Researcher: The target is alkylmercury lyase from Deinococcus, possibly a single domain of it: MPDASPVPTHLRALLNCCEGQAPEAMLRDFVMFTPTPHVIQTPSGVRIYTRCALDTLLAAWILDENLEIETTPPGQTQPLQLTVRNGRLQAPTEAVMAFPTQAETQTSADVHRSFCPYALVFSDEESYQAWSATTPVPTTAVTLQDAFQLARTLTDRLTSLHTLNGKGGASCC

The starting design is a 76-residue minibinder: SKEEERKRRSPKGQMKQGFLAYAFRELVENIKAAKDKEEKEHWKKTSGILLETARLAFGEEEFNMRKQRLEDALAQ

How does it sit on the target?

Modeller: Every structure and outcome here is computed, with nothing measured. On the binder's second helix, M15, F19 and L20 cover a hydrophobic patch around target I62 and L63, while K16 pairs with target E65. Binder A23, E26 and L27 surround target F33, together with W43 and T46 from the third helix. Further along, binder I49 and T53 meet the target's T42 to V46 stretch.

Researcher: What does F19->R do?

Modeller: It ranks far lower. The phenylalanine rests among target F30, V31, A59, I62 and L63, whereas the arginine variant has no reliable placement. Burying a charge among these nonpolar side chains is probably too costly.

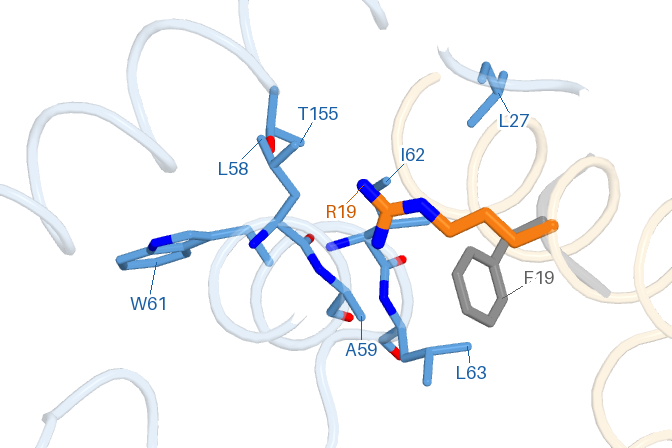
F19->R overlaid on the parent pose near target A59, I62 and L63, with the old side chain gray, the new one orange and target residues blue. The close-ups each come from a single predicted structure, whose polar contacts are dashed; the text goes by what most predictions agree on, which may be fewer bonds.

Researcher: And W43->S?

Modeller: The predicted effect is strongly negative. Tryptophan lies against target F33, and with serine the binder's position becomes uncertain. A small hydroxyl side chain presumably cannot replace that broad aromatic surface.

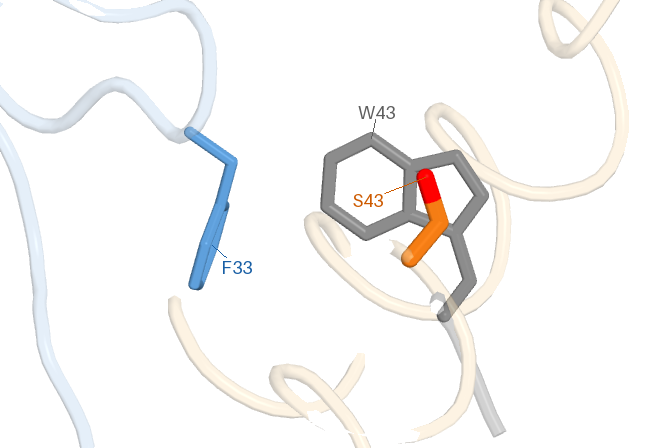
W43->S overlaid on the parent pose beside target F33.

Researcher: How does L20->A/I49->F fare?

Modeller: It ranks lower. Binder L20 originally touches target L63, and I49 touches target G45 and V46, but the variant gives no dependable complex. Alanine may cover too little, or phenylalanine may crowd its site; this trial cannot separate them.

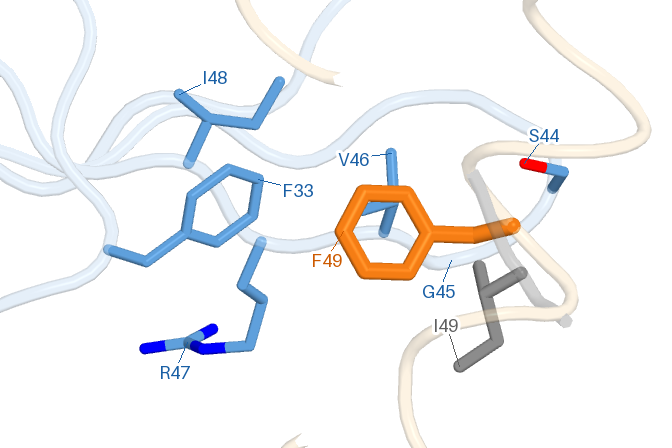
I49->F overlaid on the parent pose near target S44, G45 and V46.

Researcher: What about N30->T, on the second helix?

Modeller: This ranks far higher and becomes the parent sequence, the baseline for comparison. Asparagine grazes target F33 and T34, and threonine only grazes F33, so the contacts do not explain the gain.

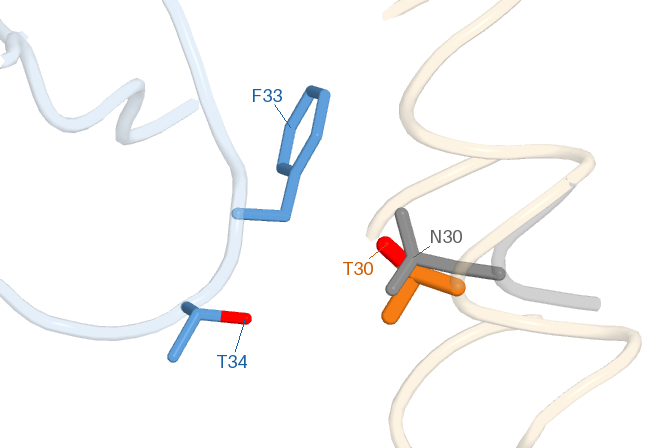
N30->T beside target F33 and T34.

Researcher: What happens with M15->A?

Modeller: It ranks far below the parent sequence. Methionine reaches target I62, L158 and T159, while alanine scarcely meets the surface, probably leaving a hydrophobic hollow unfilled. Binder T53 also loses its packing against target T42.

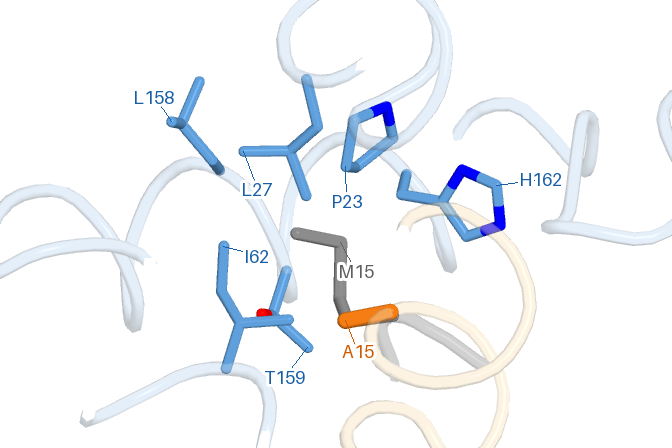
M15->A among target L27, I62, L158 and T159.

Researcher: And K16->F/L50->F?

Modeller: The pair has a large negative predicted effect. Binder K16 forms a salt bridge with target E65 and a hydrogen bond to the target's L63 backbone, neither possible for a phenylalanine side chain. Binder L50, on the third helix, only brushes target F33 and V46. The variant cannot be placed reliably, and this trial alone singles out neither mutation.

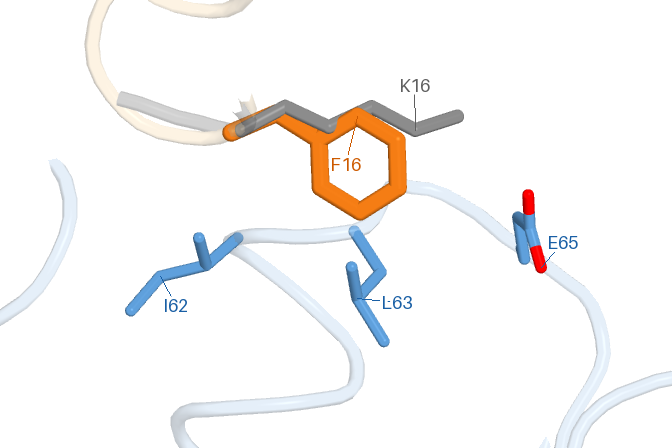
K16->F overlaid on the parent pose near target L63 and E65.

Researcher: How about L50->W?

Modeller: That ranks lower. Tryptophan turns leucine's glancing contact into packing against target F33, V46 and I48, and binder F19 also reaches I48. However, binder A23 and T46 lose target F33, and binder I49 loses its backbone hydrogen bond to target S44. The bulky ring seems to gain contact at its neighbours' expense.

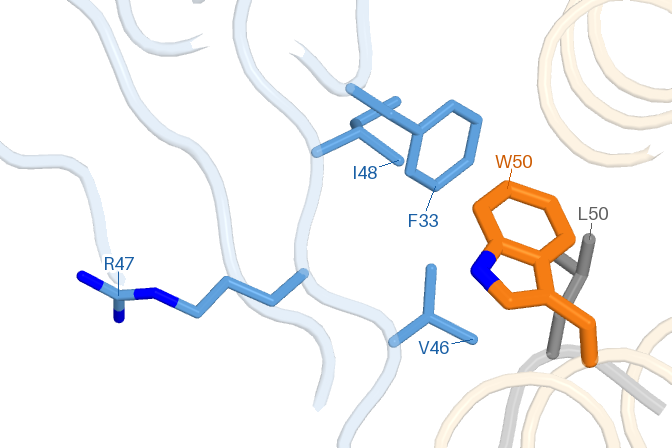
L50->W beside target F33, V46 and I48.

Researcher: What comes of Y22->N/E26->N?

Modeller: The predicted effect is strongly positive, and both mutations enter the parent sequence. On the second helix, binder Y22 lies along target L27, R28, D29 and V31 and hydrogen-bonds to the R28 backbone; N22 instead bonds to the backbone of target E24 and L27. Binder N26 keeps glutamate's contact with target F33, adding a bond to its backbone and packing against target M32. Meanwhile, binder M15 trades target I62 for M26 and L27, and binder F19 gains target I40. Short amides may suit this exposed backbone, though the trial cannot apportion the credit.

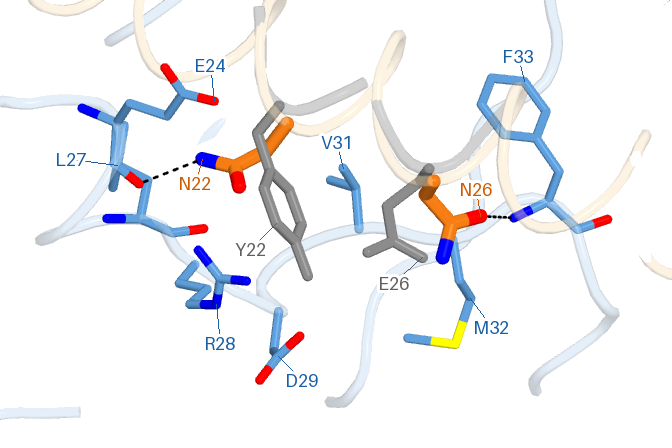
Y22->N/E26->N near target E24, L27, M32 and F33.

Researcher: And I49->Q?

Modeller: It ranks higher and is carried forward. Like isoleucine, glutamine sits against target S44, G45 and V46, with a hydrogen bond from its own backbone to S44. A polar side chain may suit this spot, but the unchanged contacts offer no explanation.

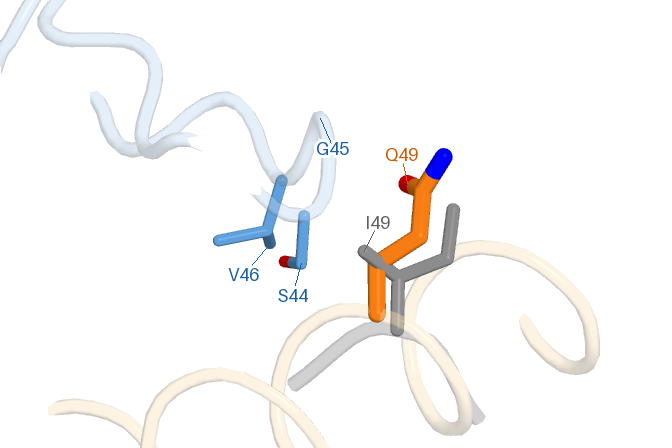
I49->Q beside target S44, G45 and V46.

Researcher: What does R25->Q do?

Modeller: The ranking is essentially unchanged, so R25 stays. This second-helix arginine lies near the similarly charged target R28. Glutamine removes that possible repulsion but makes no lasting contact of its own.

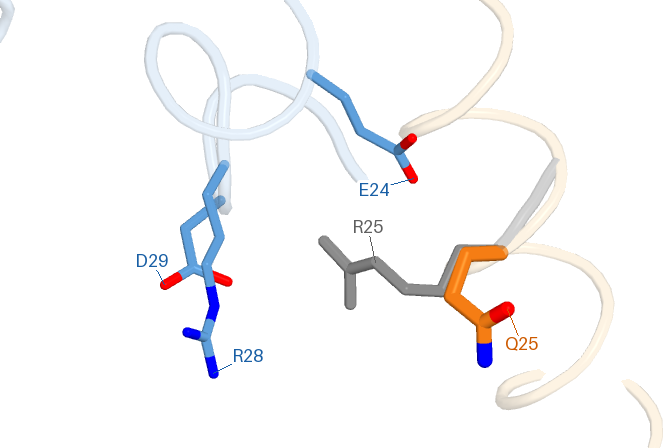
R25->Q near target E24, R28 and D29.

Researcher: And T46->I?

Modeller: The predicted effect is neutral, and T46 is kept. Either side chain rests against target F33, suggesting the hydroxyl is dispensable. A new salt bridge between binder R25 and target E24 brings no evident benefit.

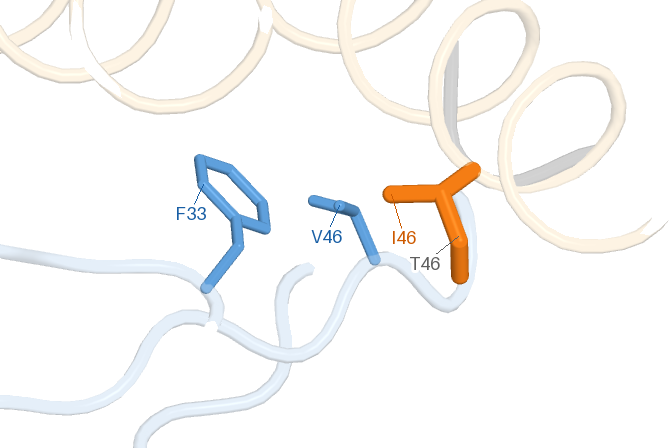
T46->I beside target F33 and V46.

Researcher: How does L50->V compare?

Modeller: It ranks far lower. Leucine lightly touches target F33, V46 and I48, while valine settles against V46. Elsewhere, binder N22 loses its bond to target L27, and binder N26 loses its packing on target M32 and shifts its hydrogen bond from the backbone of target F33 to that of V31. Binder M15 regains target I62. Since tryptophan also ranks lower, leucine's size and shape may help seat the surrounding interface.

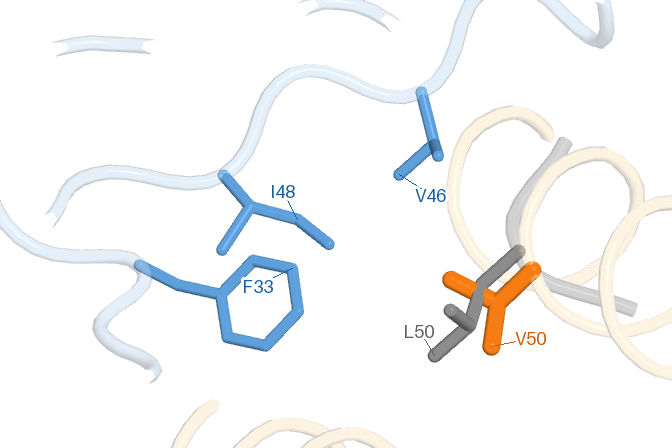
L50->V near target F33, V46 and I48.

Researcher: What about the reversal N26->E?

Modeller: It ranks about level, and N26 remains. Glutamate still lies against target M32 and F33 but lacks the backbone hydrogen bond, while binder T30 now packs against F33. That bond appears dispensable, which points to Y22->N as the likelier source of the earlier pair's gain.

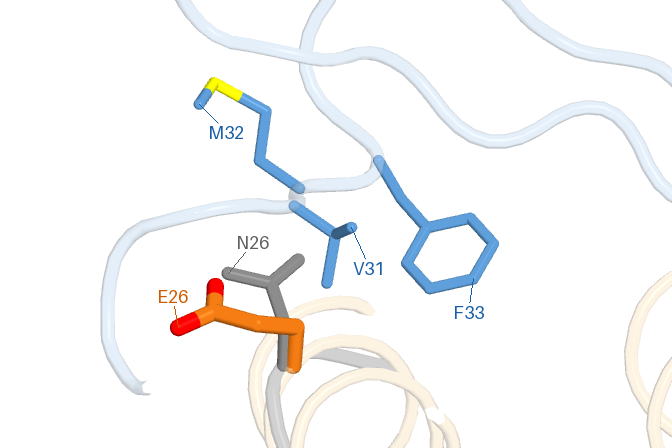
N26->E beside target V31, M32 and F33.

Researcher: And L27->H/W43->L?

Modeller: Here the predicted effect is strongly negative. Both original binder residues press against target F33, and the variant has no trustworthy docked arrangement. Histidine is more polar and leucine smaller than what they replace, so either could disrupt the enclosure. The result agrees with W43->S without isolating either mutation.

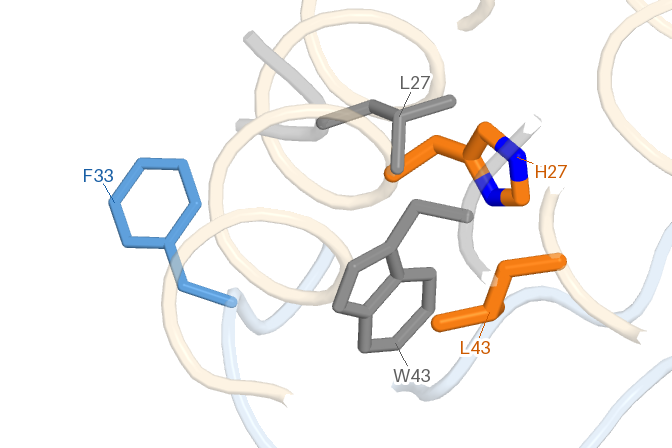
L27->H/W43->L around target F33.

Researcher: What happens with T53->E?

Modeller: The rank hardly moves, and T53 stays. Threonine hydrogen-bonds to target T42 and S44. Glutamate keeps the bond and packing at T42, loses the S44 bond and approaches the like-charged target E65, all apparently tolerated.

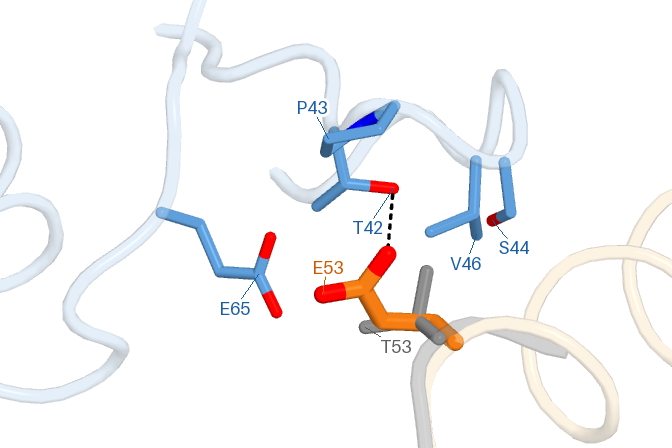
T53->E near target T42, S44 and E65.

Researcher: How about Q14->S/T30->N?

Modeller: There is no appreciable predicted effect, and neither is adopted. On the second helix, binder Q14 packs against and hydrogen-bonds to target H162, whereas serine only skims target P23 and H162. Binder position 30 grazes target F33 either way, with asparagine also brushing T34. Undoing N30->T might be expected to cost a lot. Serine could compensate, or threonine could matter less in this parent sequence; the contacts do not settle it.

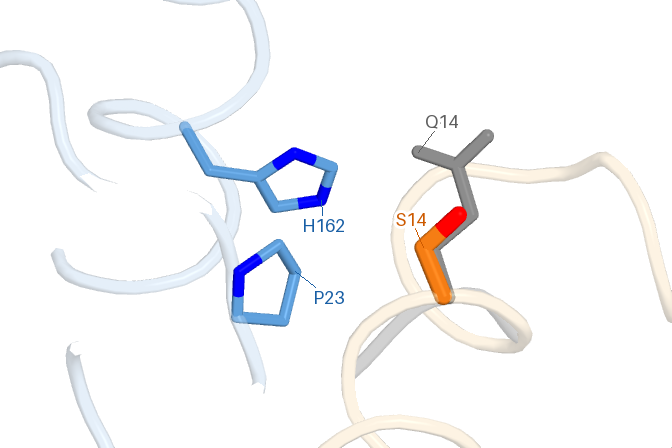
Q14->S beside target P23 and H162.

Researcher: And K16->F by itself?

Modeller: It ranks far lower. The lysine that bonds to target E65 and the target's L63 backbone is gone, and no convincing complex emerges. Those polar links probably anchor the helix. This mutation alone could account for the K16->F/L50->F result, leaving the effect of L50->F unknown.

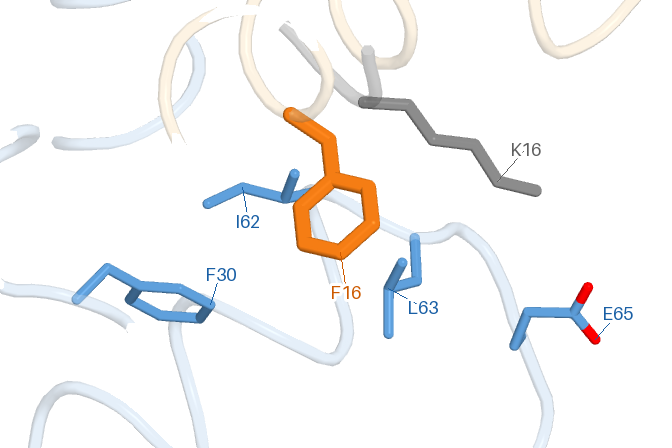
K16->F near target I62, L63 and E65.

Researcher: Which design ranks highest overall?

Modeller: The one carrying Y22->N/E26->N/N30->T/I49->Q, which ranks far above the start and has a confidently predicted interface. Its sequence is: SKEEERKRRSPKGQMKQGFLANAFRNLVETIKAAKDKEEKEHWKKTSGQLLETARLAFGEEEFNMRKQRLEDALAQ

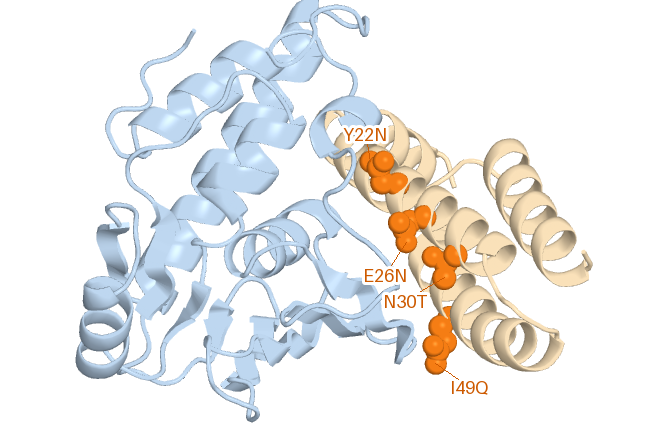
The whole final complex, with the target pale blue, the binder pale orange and the side chains of Y22->N/E26->N/N30->T/I49->Q as orange spheres.

Researcher: What does this target want from a binder?

Modeller: The predictions favor substantial hydrophobic side chains at binder M15 and F19, facing the patch that includes target L27, I62, L63 and L158, with binder K16 alongside to pair with target E65. They favor enclosing target F33 with binder W43 and its neighbours, and keeping leucine at binder position 50. Around that core, they prefer glutamine at binder position 49 and probably a short amide at 22 that reaches the target backbone. Threonine at 30 is favored too, though its benefit may depend on context. Binder positions 25, 26, 46 and 53 tolerate the alternatives tried. The changes to avoid, by these predictions, are a charge at 19, small side chains at 15 or 43, an aromatic ring in place of K16, and either tryptophan or valine at 50.